The target is a bacterial EthD domain-containing protein, and the sequence here may be just one domain of it. The binder is a nanobody (VHH).

Target sequence: MSYAYLVIYEGRCENPDLFLDYYVSEHLPIVWTFPKIRRVEVHRNVESKNFFMMTRLTFATLEDLRAALESPQREKAKADMAKFPAFRGEVRRHTVEILDVVRKKL

Starting nanobody: QLQLVESGGGLVQAGGSLRLSCTASGSVYFMGWFRQGPGKEREFVAVIRWRSGGTYYVDSVKGRFTISRDNAKNTLYLQMNSLKSEDTAVYYCAAPNANLRKIPEYWGKGTRVTVSS

Predicted structure:
Amino acid sequence: MSYAYLVIYEGRCENPDLFLDYYVSEHLPIVWTFPKIRRVEVHRNVESKNFFMMTRLTFATLEDLRAALESPQREKAKADMAKFPAFRGEVRRHTVEILDVVRKKL
Amino acid sequence: QLQLVESGGGLVQAGGSLRLSCTASGSVYFMGWFRQGPGKEREFVAVIRWRSGGTYYVDSVKGRFTISRDNAKNTLYLQMNSLKSEDTAVYYCAAPNANLRKIPEYWGKGTRVTVSS
Repeated sequence: MSYAYLVIYEGRCENPDLFLDYYVSEHLPIVWTFPKIRRVEVHRNVESKNFFMMTRLTFATLEDLRAALESPQREKAKADMAKFPAFRGEVRRHTVEILDVVRKKL
Repeated sequence: QLQLVESGGGLVQAGGSLRLSCTASGSVYFMGWFRQGPGKEREFVAVIRWRSGGTYYVDSVKGRFTISRDNAKNTLYLQMNSLKSEDTAVYYCAAPNANLRKIPEYWGKGTRVTVSS
């Protein structure tokens, strides 16, 4: 079992390639500094409805996830949002448990 | 397919220095170093933003380690000074994939650093 923190960018980005270039090259290095972070994934919405992009931060335990959210490193990541290229919308945040479900084939 | 090749590990006395290198086979957005000590989980050491050169370090190495890159050689460096026994670990170079649809991590095979007292 593992836990993830979802950061969902709801709305529109006028220049998605410019946003993603900054996000990956300048913002994600800060996220790599988060204590005990195991994985960072960026998911682009290919249907362009409801949200533009989602980042998934994976941790081994809920305690590790919560400690990372309270860390100085996370504060630096939040402060870096002021430098993001133009994005019209809201950022939603969710803490989730990852349930690994395996379907057997008949 | 991005390949990362580390070098420069070895045995060094406490208080000594080592320089690690990592050559990337293709374009990178950023690169960093992680380490895994005996019986421990892999932990973050340092990262550098490839274009801007901005850096971040774990607190335990600040002032002793310096991360840098040579863009022409597509090579990442870690200068490790004032080494301590707790720095003993396998050091891994890591970078994200340049494909923005999916950003999996790429890892080198690691280079061993042993700090003796």

The site centers on a helical stretch of the target, where nonpolar L20, V24, L28, P29, I30 and W32 lie among acidic D17, D21 and E26. Neighboring strands contribute R38, R39, V40, V42 and R44. Numbering is sequential along each chain, with no antibody scheme, and mutations are always in the binder. All structures and binding outcomes here come from computation, not measurement.

## Candidate 1

Q: Binder F30 rests against target L28, P29 and W32, and binder I103 against target V42. What follows from F to W at position 30 and I to F at position 103?

A: Predicted affinity falls, so the starting design stays. The tryptophan loses target L28, and the phenylalanine trades V42 for W32. One or both larger side chains may fit poorly.

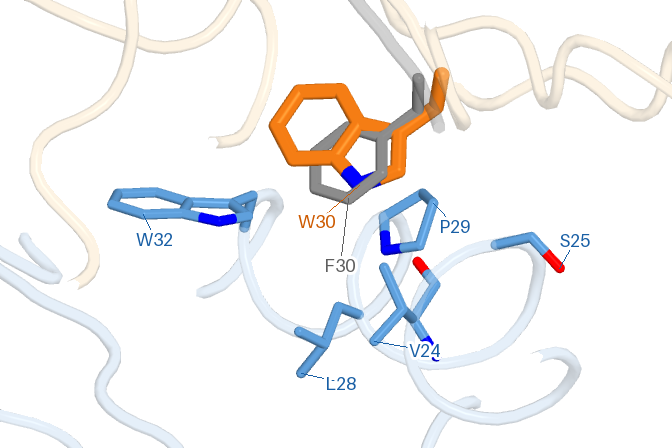
F to W at position 30, with the old side chain gray, the new one orange, and target residues including L28, P29 and W32 blue. Throughout, dashed lines are the polar contacts of just the one model drawn; the text counts only contacts that most of the models share.

## Candidate 2

Q: Binder Y29 covers target V24 and S25, while binder E105 grazes target W32 and R38. How do Y to G at position 29 and E to L at position 105 fare?

A: They underperform in silico. Leucine meets target W32, but glycine hardly reaches S25, suggesting that the new contact cannot repay the lost ring.

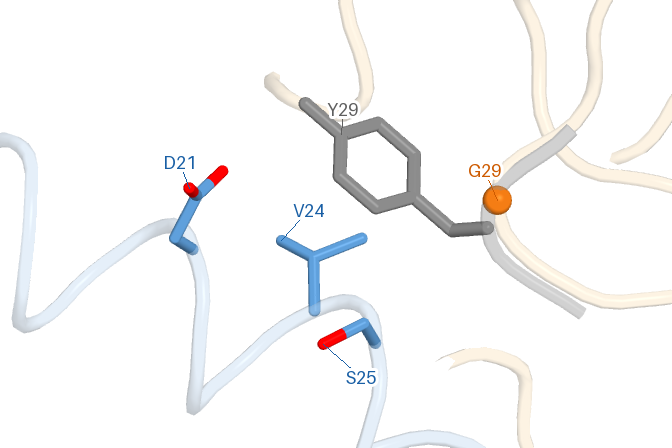
Y to G at position 29, beside target D21, V24 and S25.

## Candidate 3

Q: Binder R49 forms salt bridges with target E26 and D80. What about R to E at position 49, with E to D at position 105, near target W32?

A: The pair is predicted to weaken binding. Aspartate contacts target W32, but the salt bridges vanish and the new glutamate sits near target E26, probably repelling it.

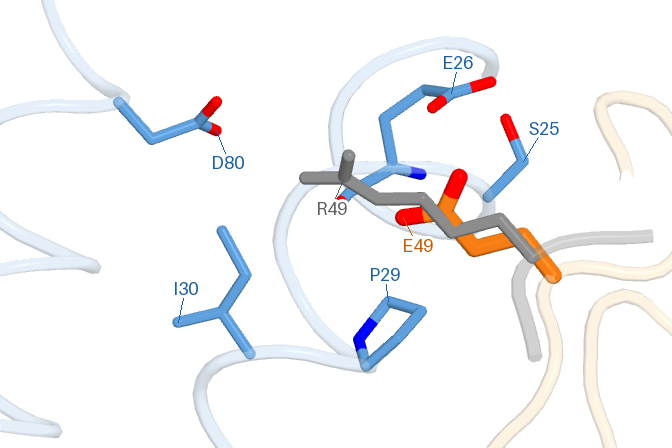
R to E at position 49, near target E26, P29 and D80.

## Candidate 4

Q: Binder F30 touches target L28, P29 and W32, and binder L100 touches target V24. What comes of F to I at position 30 and L to I at position 100?

A: Predicted affinity rises, making this the best design so far. Binder I30 has no lasting contact, and binder I100 meets target D17. Binder Y29 gains a hydrogen bond to target D21, and binder M31 reaches target S25 and P29. Removing the ring may let the loop settle, though neither mutation is tested alone.

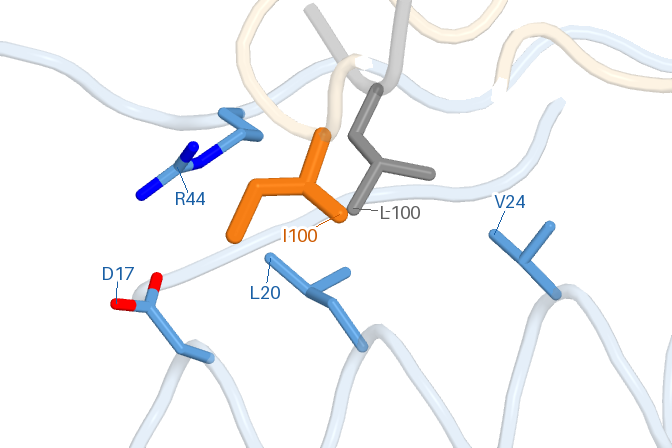
L to I at position 100, near target D17, L20 and V24.

## Candidate 5

Q: Binder S52 hydrogen-bonds to target E26, and binder I103 lies against target V24 and V42. What do S to F at position 52 and I to V at position 103 do?

A: Predicted affinity falls sharply, and the complex cannot be modelled reliably. Losing the serine's hydroxyl or shortening a nonpolar contact could be responsible.

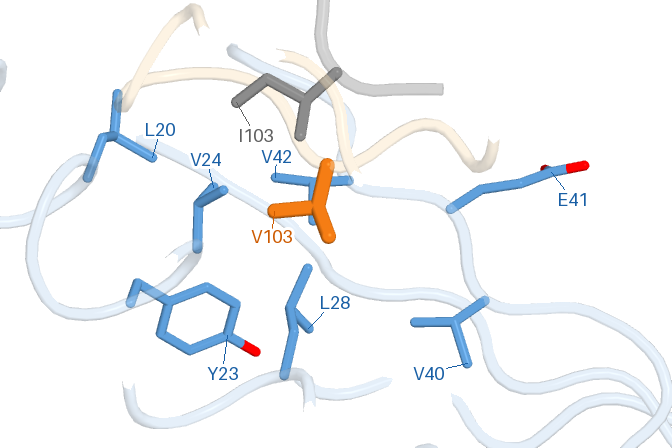
I to V at position 103, overlaid on the earlier pose near target V24 and V42.

## Candidate 6

Q: Binder I48 just brushes target P29, and binder P96 contacts target V24 and W32. How about I to D at position 48 and P to I at position 96?

A: This candidate underperforms in silico. Position 96 keeps its partners, aspartate finds none, and binder M31 loses target S25 and P29. A charge at a normally buried framework position may disturb the nanobody.

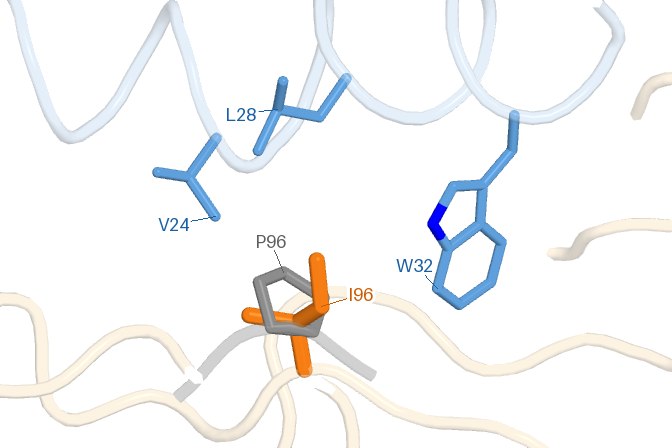
P to I at position 96, beside target V24, L28 and W32.

## Candidate 7

Q: Binder V47 touches target P29 and W32, while binder R51 pairs with target D21 and contacts E26. What follows V to L at position 47 and R to T at position 51?

A: They are predicted to weaken binding greatly, leaving no trustworthy placement. Threonine cannot keep the salt bridge, and leucine may crowd the helix.

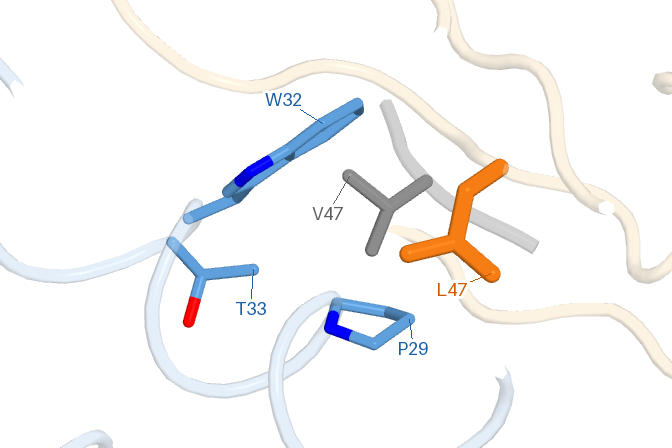
V to L at position 47, facing target P29, W32 and T33.

## Candidate 8

Q: Binder R51 bridges to target D21, and binder E105 now hydrogen-bonds to target W32 and touches R39. What about R to N at position 51 and E to M at position 105?

A: The candidate underperforms badly in silico, and its pose is uncertain. Each mutation removes a charged group from a residue with a polar partner, so either loss might matter.

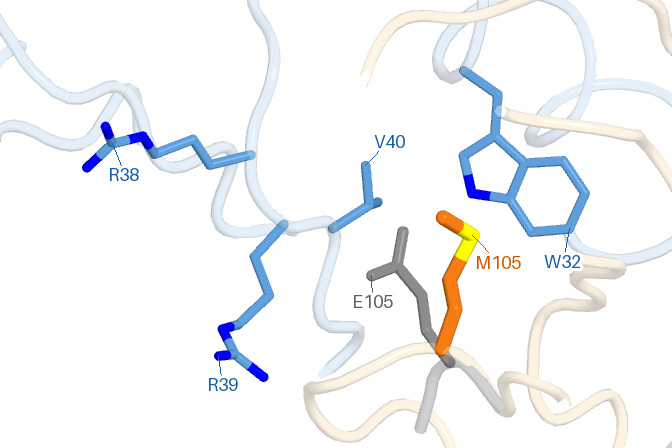
E to M at position 105, overlaid on the earlier pose near target W32 and R39.

## Candidate 9

Q: Binder I100 meets target D17, and binder E105 meets target W32 and R39. How do I to K at position 100 and E to F at position 105 fare?

A: Predicted affinity falls steeply, with no dependable structure to inspect. Lysine could in principle pair with target D17, but phenylalanine lacks the glutamate's hydrogen-bonding group, which may matter more.

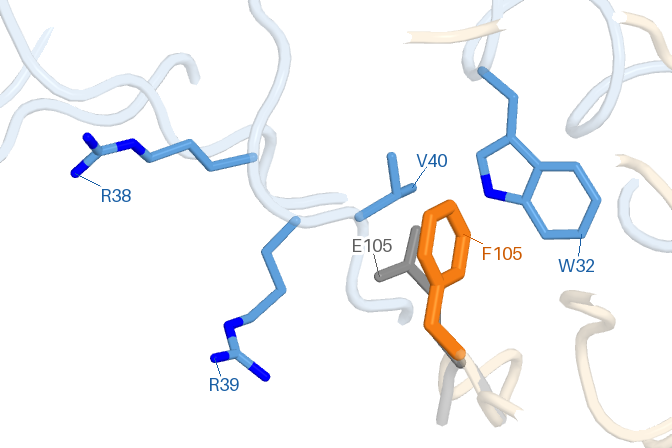
E to F at position 105, overlaid on the earlier pose near target W32 and R39.

## Candidate 10

Q: Binder P96 touches target V24 and W32, and binder I103 touches target V24 and V42. What results from P to W at position 96 and I to V at position 103?

A: Binding is predicted to weaken greatly, and no convincing arrangement emerges. Tryptophan may be too bulky, but the valine, shared with candidate 5, is also suspect.

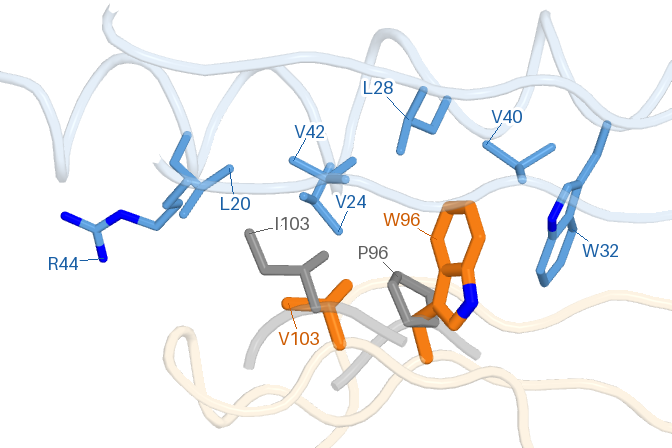
P to W at position 96 and I to V at position 103, near target V24, W32 and V42.

## Candidate 11

Q: Binder G32 grazes target W32, the hydrogen-bond partner of binder E105. What do G to N at position 32 and E to I at position 105 bring?

A: They bring a large fall in predicted affinity, with contacts too uncertain to read. Asparagine may lack room, and isoleucine's side chain cannot hydrogen-bond.

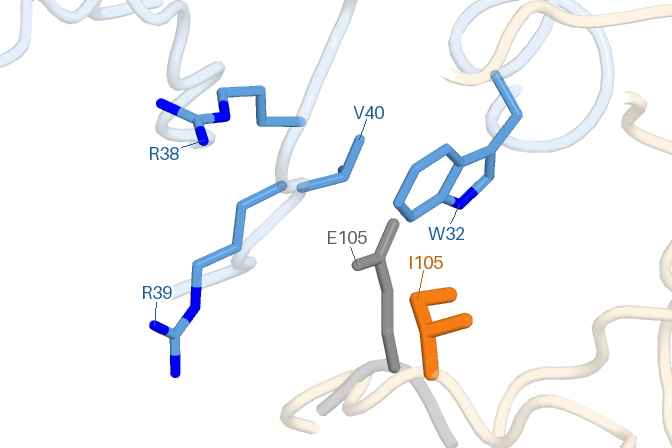
E to I at position 105, near target W32, R39 and V40.

## Candidate 12

Q: Binder P96 rests on target V24 and W32, and binder I100 on target D17. What about P to F at position 96 and I to L at position 100?

A: The pair outperforms in silico and gives the best design so far. Phenylalanine adds target L28 and V40, apparently filling nonpolar space between helix and strand. The restored leucine touches target D17, L20 and D21 and makes a backbone hydrogen bond to R44. Binder R42 also bonds to the backbone of target R38. Both mutations may contribute.

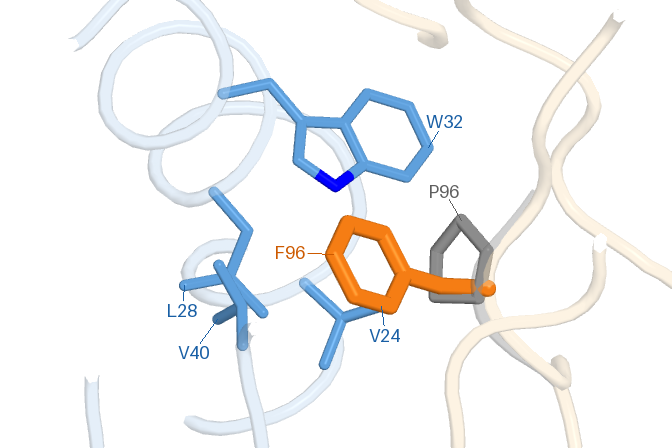
P to F at position 96, among target V24, L28, W32 and V40.

## Candidate 13

Q: Binder Y56 lies along target I30, T33 and K76, and binder I103 along target V24 and V42. What follows Y to K at position 56 and I to S at position 103?

A: Predicted affinity falls sharply, and the binder has no reliable position. Lysine may repel target K76, while serine probably gives up nonpolar contact.

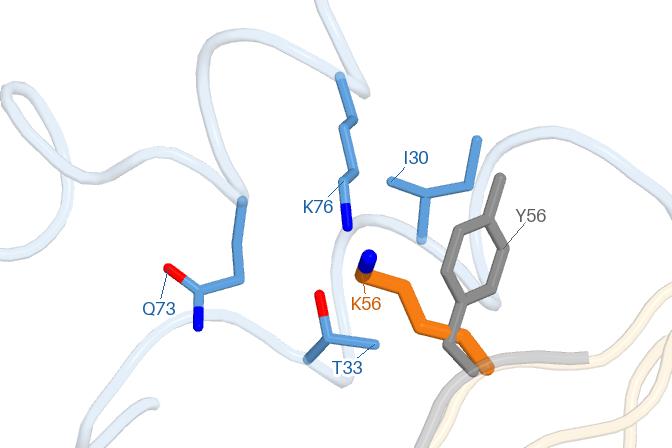
Y to K at position 56, overlaid on the earlier pose near target I30, T33 and K76.

## Candidate 14

Q: Binder R49 bonds with target Y22, E26 and D80, and binder F96 spans target V24, L28, W32 and V40. How do R to T at position 49 and F to L at position 96 fare?

A: They underperform by a wide margin in silico. Threonine still touches target E26 and P29, but without hydrogen bonds or salt bridges, and leucine keeps only L28 and W32. Both losses plausibly count.

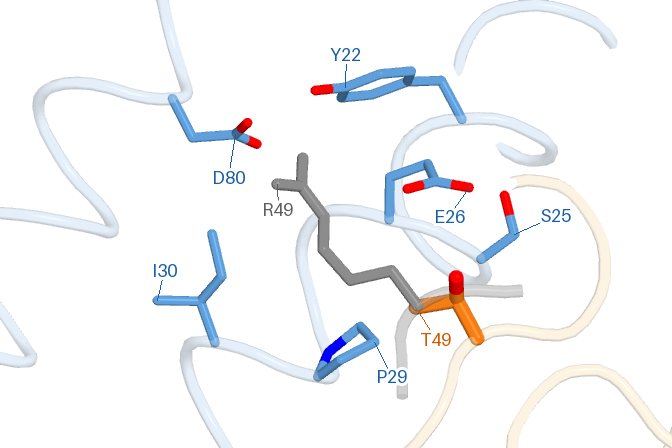
R to T at position 49, near target Y22, E26 and D80.

## Candidate 15

Q: Binder Y56 contacts target I30, T33 and K76, whereas binder P104 has no consistent partner. What comes of Y to I at position 56 and P to S at position 104?

A: They are predicted to strengthen binding, and both join the best design so far. Isoleucine exchanges target K76 for P29, serine stays off the target, and binder I30 gains target S25 and L28 as binder M31 withdraws. A compact nonpolar side chain may suit the helix, or removing proline may relax the loop.

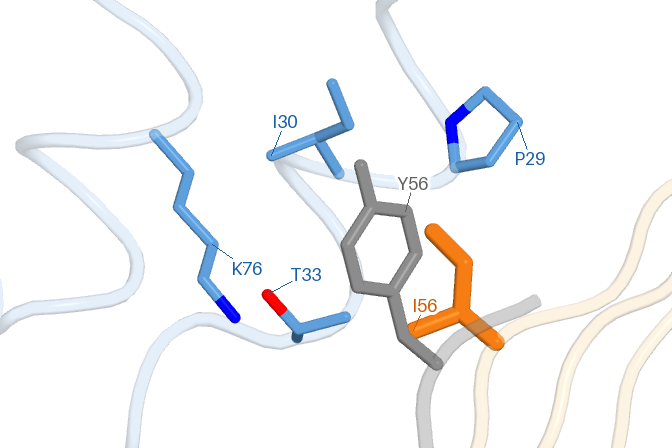
Y to I at position 56, beside target P29, I30, T33 and K76.

## Candidate 16

Q: Binder Y29 hydrogen-bonds to target D21 and covers V24 and S25, while binder G32 skims target W32. What about Y to L at position 29 and G to P at position 32?

A: Predicted affinity falls a long way. Leucine loses target D21, and proline meets target W32 as binder I30 and A94 lose it. The proline may be displacing its neighbors.

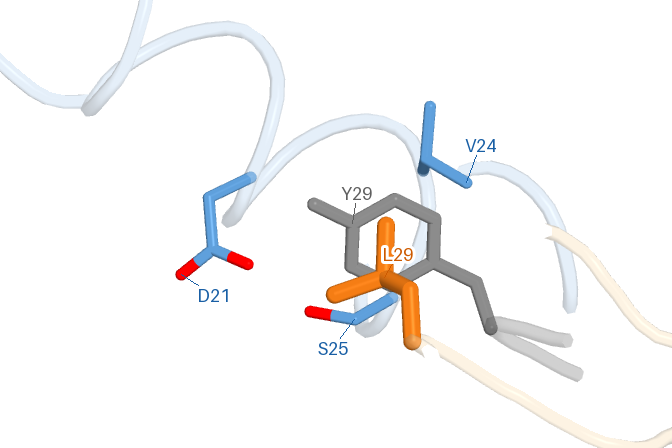
Y to L at position 29, beside target D21, V24 and S25.

## Candidate 17

Q: Binder I30 touches target S25, L28, P29 and W32, and binder R49 pairs with target E26. What do I to L at position 30 and R to K at position 49 do?

A: Predicted affinity is about unchanged, and neither is kept. Leucine contacts target V24, P29 and W32. Lysine retains the salt bridge, though not the hydrogen bond to the E26 backbone. Preserving nonpolar character and charge seems to suffice.

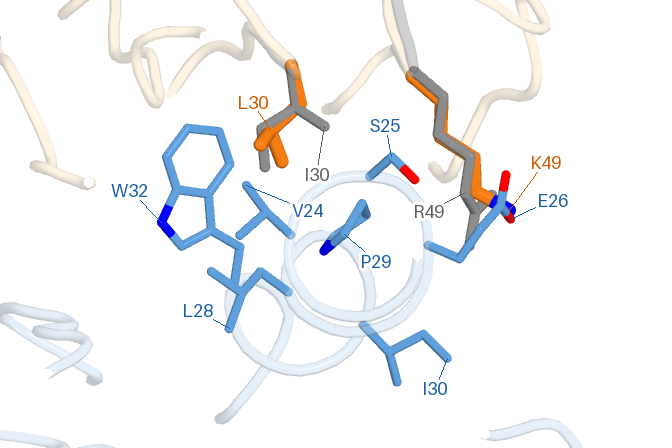
I to L at position 30 and R to K at position 49, near target E26, P29 and W32.

## Candidate 18

Q: Binder Y29 meets target D21, V24 and S25, and binder I56 meets target P29, I30 and T33. What follows Y to I at position 29 and I to T at position 56?

A: The candidate performs about equally in silico and is not adopted. Isoleucine loses target D21, threonine only brushes T33, and binder R49 loses some contact with target E26. The contacts do not explain why this costs so little.

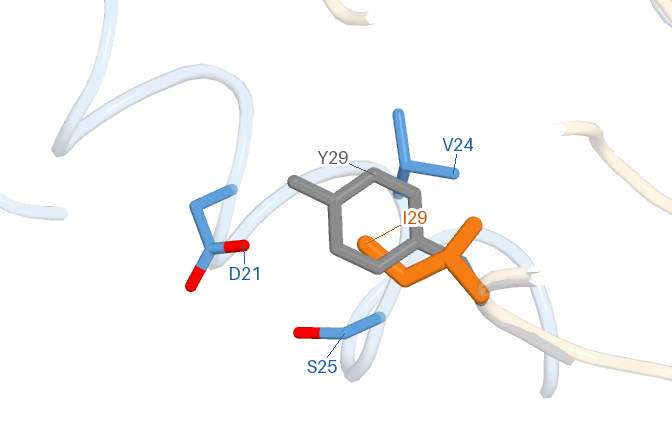
Y to I at position 29, beside target D21, V24 and S25.

## What the target wants

The best design overall is candidate 15, predicted to bind far better than the start, with a confidently modelled interface. It carries F to I at position 30, Y to I at position 56, P to F at position 96 and P to S at position 104.

Final nanobody: QLQLVESGGGLVQAGGSLRLSCTASGSVYIMGWFRQGPGKEREFVAVIRWRSGGTIYVDSVKGRFTISRDNAKNTLYLQMNSLKSEDTAVYYCAAFNANLRKISEYWGKGTRVTVSS

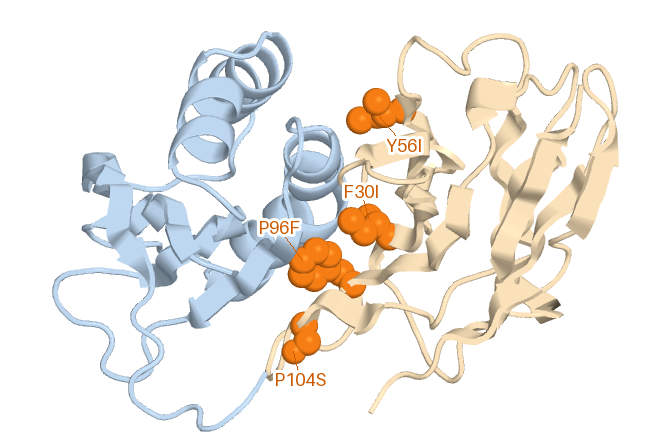
The final complex, with the target pale blue, the binder pale orange and side chains that differ from the start as orange spheres.

Because mutations come in pairs, each position's preference is an inference. The predictions favor nonpolar cover for target V24, L28, P29 and W32, with phenylalanine at binder position 96, isoleucine or leucine at 30, and valine at 47. Binder F34 and F44, never varied, also flank target W32. Leucine at 100 and isoleucine at 103 extend the cover to target L20 and V42.

Around that patch, they favor a positive side chain at binder position 49 for target E26, arginine at 51 for target D21, and glutamate at 105 for hydrogen bonds to target W32 and the V40 backbone. Binder positions 29 and 56 appear more tolerant, accepting isoleucine and threonine together.

The predictions argue against removing those charges, replacing binder I103 or G32, placing tryptophan at 30 or 96, and introducing aspartate at 48 or lysine at 56.